Mutants of an antibody Fv against a putative lipoprotein

The target was a putative lipoprotein from Enterobacterales.

Target sequence: MKRTPVMLLLAAALSGCAGAPEYTKVVAAPAPPGYAGIWTSTTPQKALISPEAVASLIISRSGTTLDCRSWQRTIIRPGKLTARDARLYNINEKNELSALRLDRDVLHYGNLTLQRSASPTAQCQPFISGQGDNWVFSAAAPTAKVPGSGAHKKTGVVR

Starting Fv, the first template: VH: QVQLVQSGAEVKKPGASVKVSCKASGYTSTSNLINWMRQAPGQGLEWMGWILQIFSSTTYADKFQGRVTFTLDTSISTAYMELSRLRSDDTAVYYCARANPHDYTSGLSKWGQGTLVTVSS VL: DVVMTQSPLSLPVTLGQPASISCRSSQSLLNSLEINVLHWYLQKPGQSPQLLIYLVSNRDWGVPDRFSGSGSGTDFTLKISRVEAEDVGVYYCMQILNGRFTFGQGTKLEIK

Here is the predicted structure of the unmutated complex.
């Protein structure tokens, strides 16, 4: 309603301009408290192709993400956390937005309900490399070679 | 350099509400996370919750759910905490504090000076 | 849900002597990124709390190197190698798990 006539909207938009989402232009927002980690479906999800399919969303502290879904094949989609219209989303490389909401230990990710997991699934592990909160997610097609042997690096946190 | 300046002390009767302000001066980013704490006389610190500036997302400690509301007025860089249905055991100094806007898990580096709220009948 | 338990709650120390404060959590503070999100604050008399140590062992800017932190999982320790008069106050540990913050009860350090 008020978004159309006021120059103040233009000034506010300079730091977080609203428009058609473009993955390549988005700077990942840092993960809100509680969001970083590995989130995996533990029950059948109607939004997945099969009751046996498993979906994971991996979120780094810096707000980079990896959507990793496995059934007969493993499909990966790199992404970034971003805010739009006062809501938190994951935007993937195909410019698709999926809303995120954390409810205690349950992450609502689009139409998926995910639980926190201590480790990635075996199917997702090859696409994750780096250490600590500097995870590097592969954008390559499924069956990319196993990432290097390094474990996730713990971050000493910069002030 | 960011400083957080809170509103002044308040005296309230039981059943009333109080609204405490927390104004940030200096550098301010769109990703601020503002935490609210309180400290009853002679007692320890108690976390009440936080509000994340960029999308007005809030989390309230279970104890305060239903009685506390956090809001932001980004045009004046001010966060607010409103606590309703006050009781005598809500008498405390109320603090706001800001997390590092680049890493919300790196501690609360900036604190307001505190606002004493006294609830007496 | 996480309960943080500090000991001792009162710590009288002779000037120049070491001090040690324990903080124990009811749940492990390791997240899936293997980072213990535990911080230490000092509240000097009449002042707001100030950050001392973040993420277990990192001193905040301007904090003297006589302060050190250690620990992992559920057990954490703040040490002061030689207590000085300006170290008087109440020390709090604080954790963040699942986006929720919890303080310990506080440890009041006094010069005896």
């Amino acid at each position: 309603m008020k978004r159309t006539p006021v120059m103040l909207l233009l000034a506010a938009a300079l730091s977080g301009c609203a428009g058609a989402p473009e993955y390549t232009k988005v700077v990942a927002a840092p993960a809100p408290p509680g969001y970083a980690g590995i989130w995996t479906s533990t029950t059948p999800q109607k939004a997945l192709i099969s009751p046996e399919a498993v979906a994971s969303l991996i979120i780094s502290r810096s707000g980079t993400t990896l959507d990793c879904r496995s059934w007969q094949r493993t499909i990966i989609r790199p992404g970034k956390l971003t805010a739009r219209d006062a809501r938190l989303y994951n935007i993937n490389e195909k410019n698709e937005l999926s809303a995120l909401r954390l409810d205690r230990d349950v992450l609502h990710y689009g139409n998926l309900t995910l639980q926190r997991s201590a480790s990635p699934t075996a199917q997702c592990q090859p696409f994750i490399s780096g250490q600590g909160d500097n995870w590097v997610f592969s954008a390559a097609a499924p069956t990319a070679k196993v990432p290097g042997s390094g474990a996730h690096k713990k971050t000493g946190v910069v002030r | 350099q960011v400083q957080l300046v809170q509103s002044g002390a308040e005296v309230k009767k039981p059943g009333a509400s109080v609204k405490v302000s927390c104004k940030a001066s200096g550098y301010t980013s769109t990703s601020n996370l503002i935490n609210w704490m309180r400290q009853a006389p002679g007692q320890g610190l108690e976390w009440m919750g936080w509000i994340l500036q960029i999308f007005s997302s809030t989390t309230y400690a279970d104890k305060f759910q239903g009685r506390v509301t956090f809001t932001l007025d980004t045009s004046i860089s001010t966060a607010y905490m409103e606590l309703s249905r006050l009781r005598s055991d809500d008498t405390a100094v109320y603090y706001c504090a800001r997390a590092n806007p680049h890493d919300y898990t790196s501690g609360l580096s900036k604190w307001g000076q505190g606002t004493l709220v006294t609830v007496s009948s | 849900d996480v309960v943080m338990t500090q000991s001792p709650l009162s710590l009288p120390v002779t000037l120049g002597q070491p001090a040690s404060i324990s903080c124990r959590s009811s749940q492990s503070l390791l997240n899936s990124l293997e980072i213990n999100v535990l911080h230490w604050y000092l509240q000097k008399p009449g002042q707001s709390p100030q950050l001392l140590i973040y993420l277990v062992s990192n001193r905040d800017w301007g904090v003297p190197d006589r302060f050190s932190g250690s620990g992992s999982g559920t057990d954490f320790t703040l040490k002061i190698s030689r207590v000085e008069a300006e170290d008087v106050g109440v020390y709090y540990c604080m954790q963040i798990l699942n986006g929720r913050f919890t303080f310990g009860q506080g440890t009041k350090l006094e010069i005896k």

All structures and changes in binding were computed, and none was measured. Numbering is sequential along each chain; H: and L: mark the binder's heavy and light chains, and target residues carry no prefix.

(1) For the H:S106R/L:L55V mutant, predicted binding to the target was about the same as for the template. Neither serine nor arginine at H:106, in CDR-H3, made a lasting contact. In CDR-L2, L:Leu55 had grazed Arg61, and the shorter valine lost this apparently dispensable contact. The template was kept.

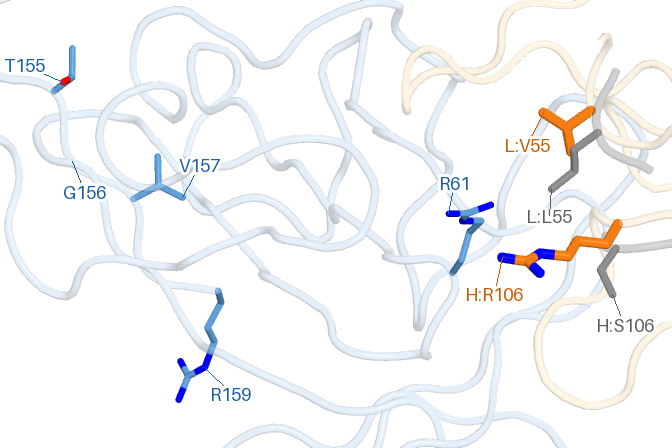
H:S106R and L:L55V with target Arg61, Val157 and Arg159, showing old side chains in gray, new ones in orange and target residues in blue. Dashes in these pictures mark polar contacts in a single prediction; the discussion ignores those that don't recur across predictions.

(2) With H:L33E and H:P101Y, the binder's predicted hold on the target loosened greatly. H:Leu33 in CDR-H1 had rested against Pro33, and H:Pro101 in CDR-H3 had brushed Pro30. The mutant could not be placed reliably on the target. Setting a charge against a nonpolar proline ring may have been costly, as may replacing a proline that stiffened CDR-H3.

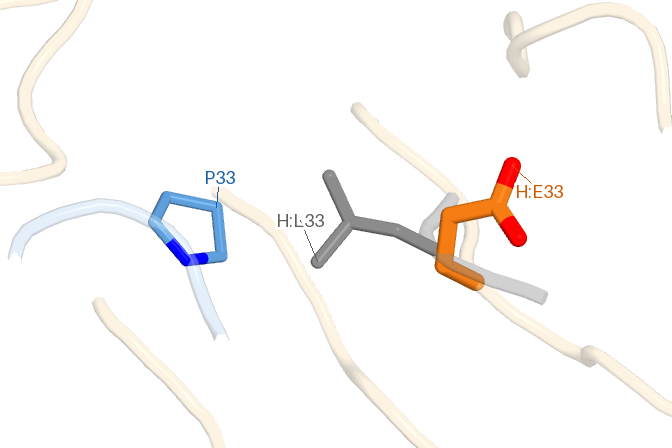
H:L33E with target Pro33.

(3) The H:Y104P mutant, built from the same template, was predicted to be much the weaker binder. H:Tyr104 in CDR-H3 had lain along Pro30, Ala31, Pro32 and Pro33, and no dependable binding mode emerged without it. Aromatic rings stack well against prolines, so the mutation probably removed a useful packing surface, and it may also have distorted the loop.

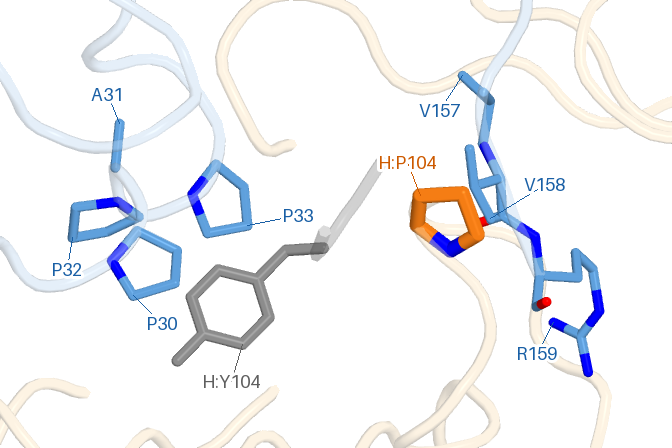
H:Y104P with target Pro30, Ala31, Pro32 and Pro33.

(4) The H:D103E mutant was modelled as a far weaker binder than the template. H:Asp103 in CDR-H3 had formed a salt bridge with Arg61, whereas glutamate left the arrangement of the complex uncertain. Because the charge was conserved, the likely difficulty was the extra methylene group, suggesting that this site depended on precise geometry.

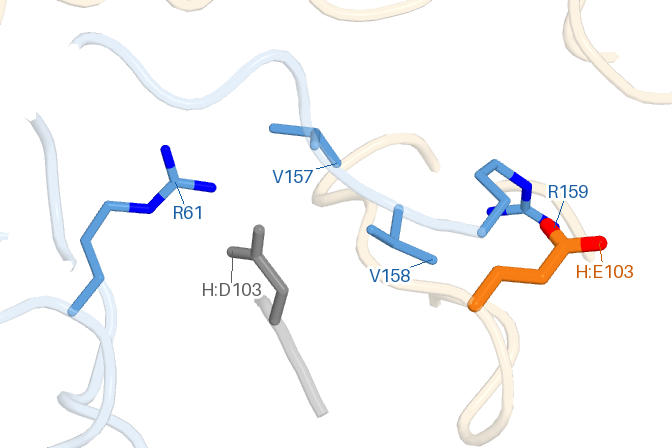
H:D103E with target Arg61, Val157, Val158 and Arg159.

(5) When H:L33F and L:Y54S were evaluated together, the computed binding was far looser than the template's. H:Leu33 had contacted Pro33, while the framework residue L:Tyr54 had no persistent target partner. The mutant's own contacts could not be assigned. Phenylalanine may have been too bulky beside Pro33, or the small serine may have deprived nearby loops of support.

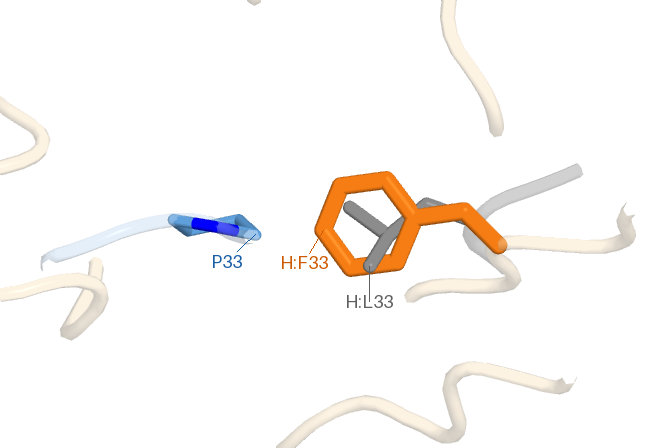
H:L33F with target Pro33.

(6) For the L:N98Q mutant, the interface was predicted to bind better. L:Asn98 in CDR-L3 had formed hydrogen bonds with Asp105 and Arg116. Glutamine kept only the bond to Asp105 but also packed against Arg104 and Asp105, plausibly through its longer reach. In CDR-L1, L:Ser32 gained a hydrogen bond to the Ser117 backbone, and L:Leu33 met Ala36. This mutant became the template.

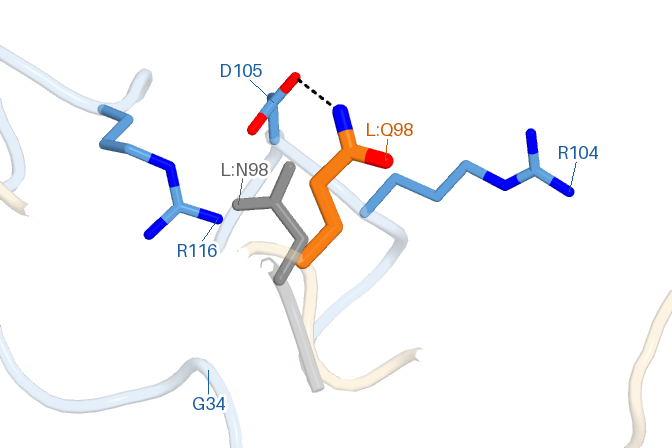
L:N98Q with target Arg104, Asp105 and Arg116.

(7) With H:T105W and L:R100W, the modelled hold on the target slackened sharply. In the template, H:Thr105 in CDR-H3 lightly touched Arg61, and L:Arg100 in CDR-L3 lay against Arg104 despite their like charges. No trustworthy complex was obtained for the mutant. Any relief of repulsion was perhaps outweighed by the bulk of one or both tryptophans.

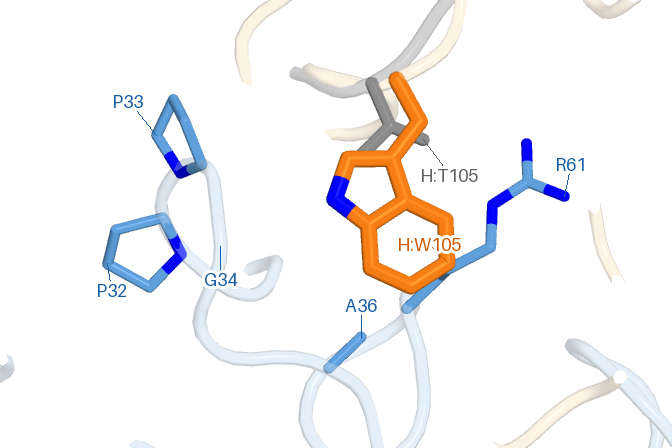
H:T105W with target Pro33, Ala36 and Arg61.

(8) Built from the template, the H:F55L/H:Y104I mutant was expected to be by far the weaker binder. H:Phe55 in CDR-H2 had nestled among Pro32, Ala83 and Leu88, while H:Tyr104 had covered Pro30 through Pro33. The mutant had no well-defined position on the target. Both replacements were nonpolar, which suggested that hydrophobicity could not substitute for a broad aromatic face at one or both sites.

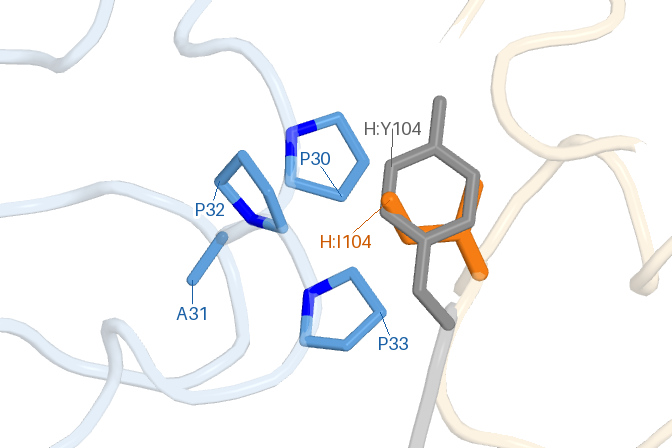
H:Y104I with target Pro30 through Pro33.

(9) The L:V37Y mutant was a stronger predicted binder than the template. L:Val37 in CDR-L1 had made no sustained contact, whereas tyrosine just reached Ala36 and Arg61. The larger side chain may have filled a gap, although such light contacts explained the gain only in part. The mutation was carried forward.

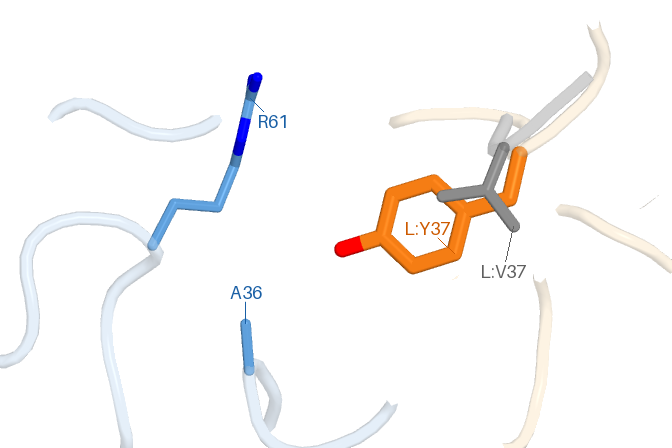
L:V37Y with target Ala36 and Arg61.

(10) Evaluation of H:Y104L with L:Q98N gave a much looser predicted binder than the template. Leucine retained only Pro30 of the four residues covered by H:Tyr104, and H:Thr105 lost a hydrogen bond to Arg61. Asparagine at L:98 bonded to Arg116 in place of the glutamine's contacts with Arg104 and Asp105. The result fitted a preference for an aromatic ring at H:104, although the reversion could have contributed.

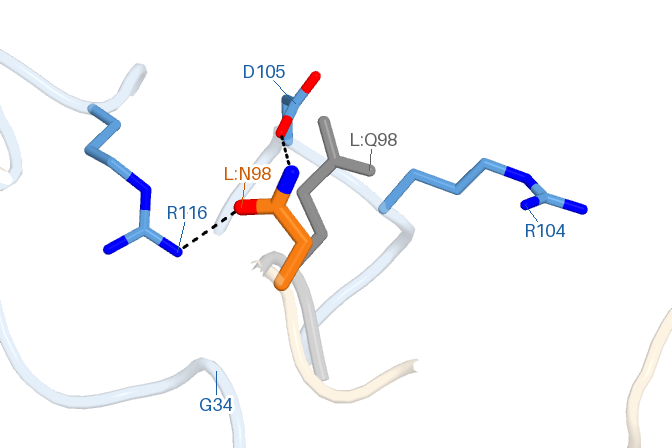
L:Q98N with target Arg104, Asp105 and Arg116.

(11) For the H:T58I/L:N31D mutant, computed binding at the interface improved. Neither threonine nor isoleucine at H:58, in CDR-H2, steadily engaged the target, and L:31 in CDR-L1 only skimmed Ala36 before and after. However, H:Ser56 gained hydrogen bonding to the Ala86 backbone, including a bond between the two main chains, while L:Gln98 lost its packing against Arg104 and Asp105. The benefit may have come from a shift in CDR-H2, but could not be assigned to either mutation. Both entered the template.

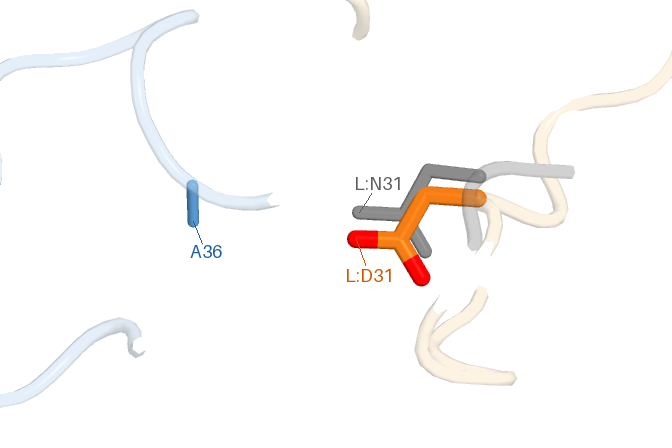
L:N31D with target Ala36.

(12) With H:D103L and L:S32Q, the binder's grip was predicted to weaken severely. H:Asp103 had paired with Arg61, and L:Ser32 had bonded to the backbones of Ile38 and Ser117 while fitting against Ile38 and Ala118. The mutant could not be positioned with confidence. Leucine could form no salt bridge, and glutamine may have been too long for the serine's niche; either might have sufficed.

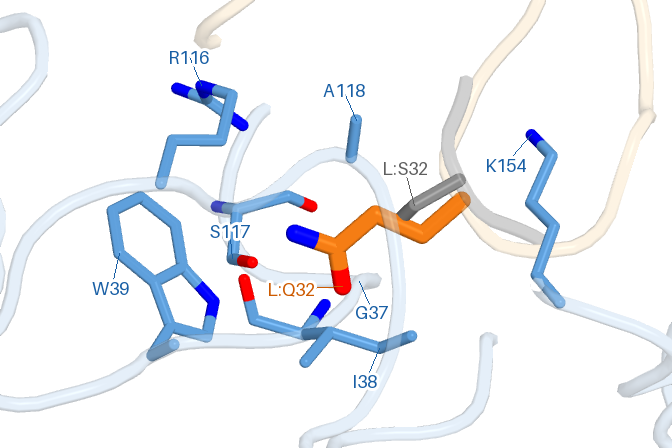
L:S32Q with target Ile38, Ser117 and Ala118.

(13) The L:E34G mutant, derived from the template, was predicted to be neither appreciably stronger nor weaker. Neither glutamate nor glycine at this CDR-L1 position made a stable target contact, consistent with a side chain that contributed little. The template retained glutamate.

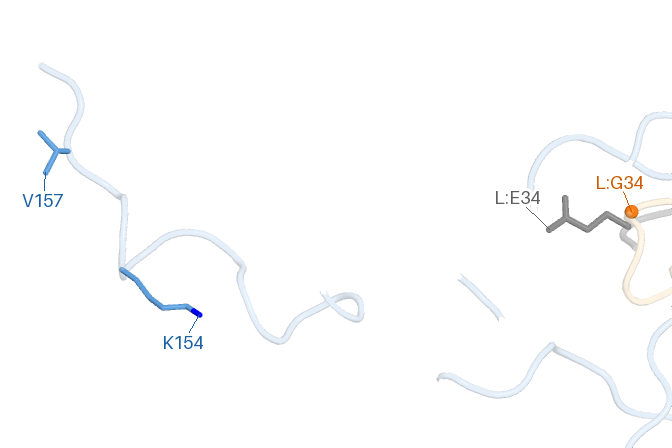
L:E34G with target Lys154 and Val157.

(14) The L:I96E/L:Q98N mutant was computed to be a stronger binder than the template. Position L:96 in CDR-L3 had no regular target partner with either residue. At L:98, the glutamine's hydrogen bond to Asp105 gave way to asparagine bonding and packing with Arg116. Elsewhere, H:Thr105 took over from H:Tyr104 against Pro33, and L:Tyr37 settled onto Arg61. Since glutamine had earlier outperformed asparagine, the preferred amide may have depended on its surroundings, or L:Glu96 may have helped indirectly. Both mutations were kept.

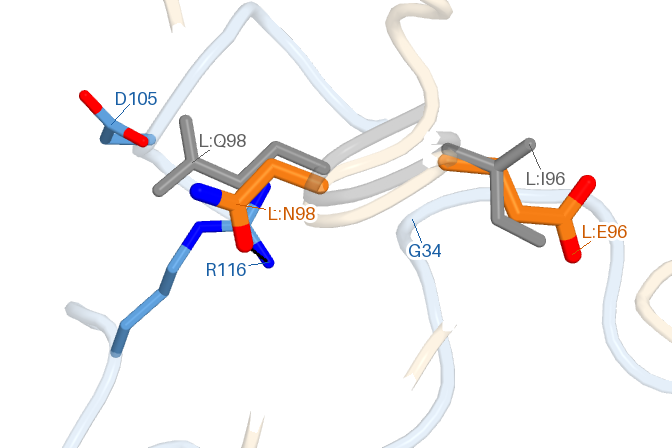
L:I96E and L:Q98N with target Gly34, Asp105 and Arg116.

Mutant 14 was the best design overall, with a confidently modelled interface and far better predicted binding than the starting Fv. It differed from the start by H:T58I, L:N31D, L:V37Y and L:I96E.

Final sequence: VH: QVQLVQSGAEVKKPGASVKVSCKASGYTSTSNLINWMRQAPGQGLEWMGWILQIFSSITYADKFQGRVTFTLDTSISTAYMELSRLRSDDTAVYYCARANPHDYTSGLSKWGQGTLVTVSS VL: DVVMTQSPLSLPVTLGQPASISCRSSQSLLDSLEINYLHWYLQKPGQSPQLLIYLVSNRDWGVPDRFSGSGSGTDFTLKISRVEAEDVGVYYCMQELNGRFTFGQGTKLEIK

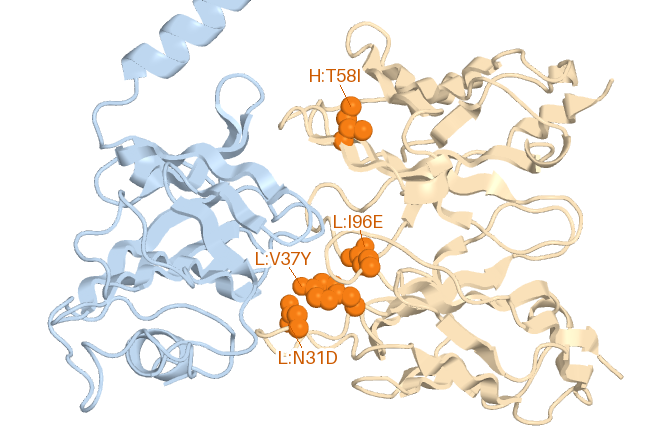
The final complex, with the target in pale blue, the binder in pale orange and side chains differing from the start as orange spheres.

Taken together, the predictions favored nonpolar and aromatic cover for the target's proline-rich loop. In the final model, H:Tyr104 met Pro30, H:Leu52 and H:Phe55 met Pro32, and H:Leu33, H:Trp50, H:Thr105 and L:Phe101 surrounded Pro33. Hydrophobic packing extended to Ala83 and Leu88 through H:Phe55, and to Ile38 and Trp135 through L:Leu33.

Around Arg61, the predictions favored aspartate at H:103 and tyrosine at L:37. The best model also paired H:Asp62 with Arg104 and used small serines at L:32 and H:56 to bond with the target backbone. An amide at L:98 reached Asp105 or Arg116, with neither length preferred throughout.

The clearest changes to avoid were proline at H:104 and glutamate at H:103, each of which alone sharply reduced predicted binding. Aliphatic residues at H:55, H:103 or H:104, charge or extra bulk at H:33, and larger side chains at H:105, L:32 or L:100 also appeared unfavorable, although these were tested only in double mutants.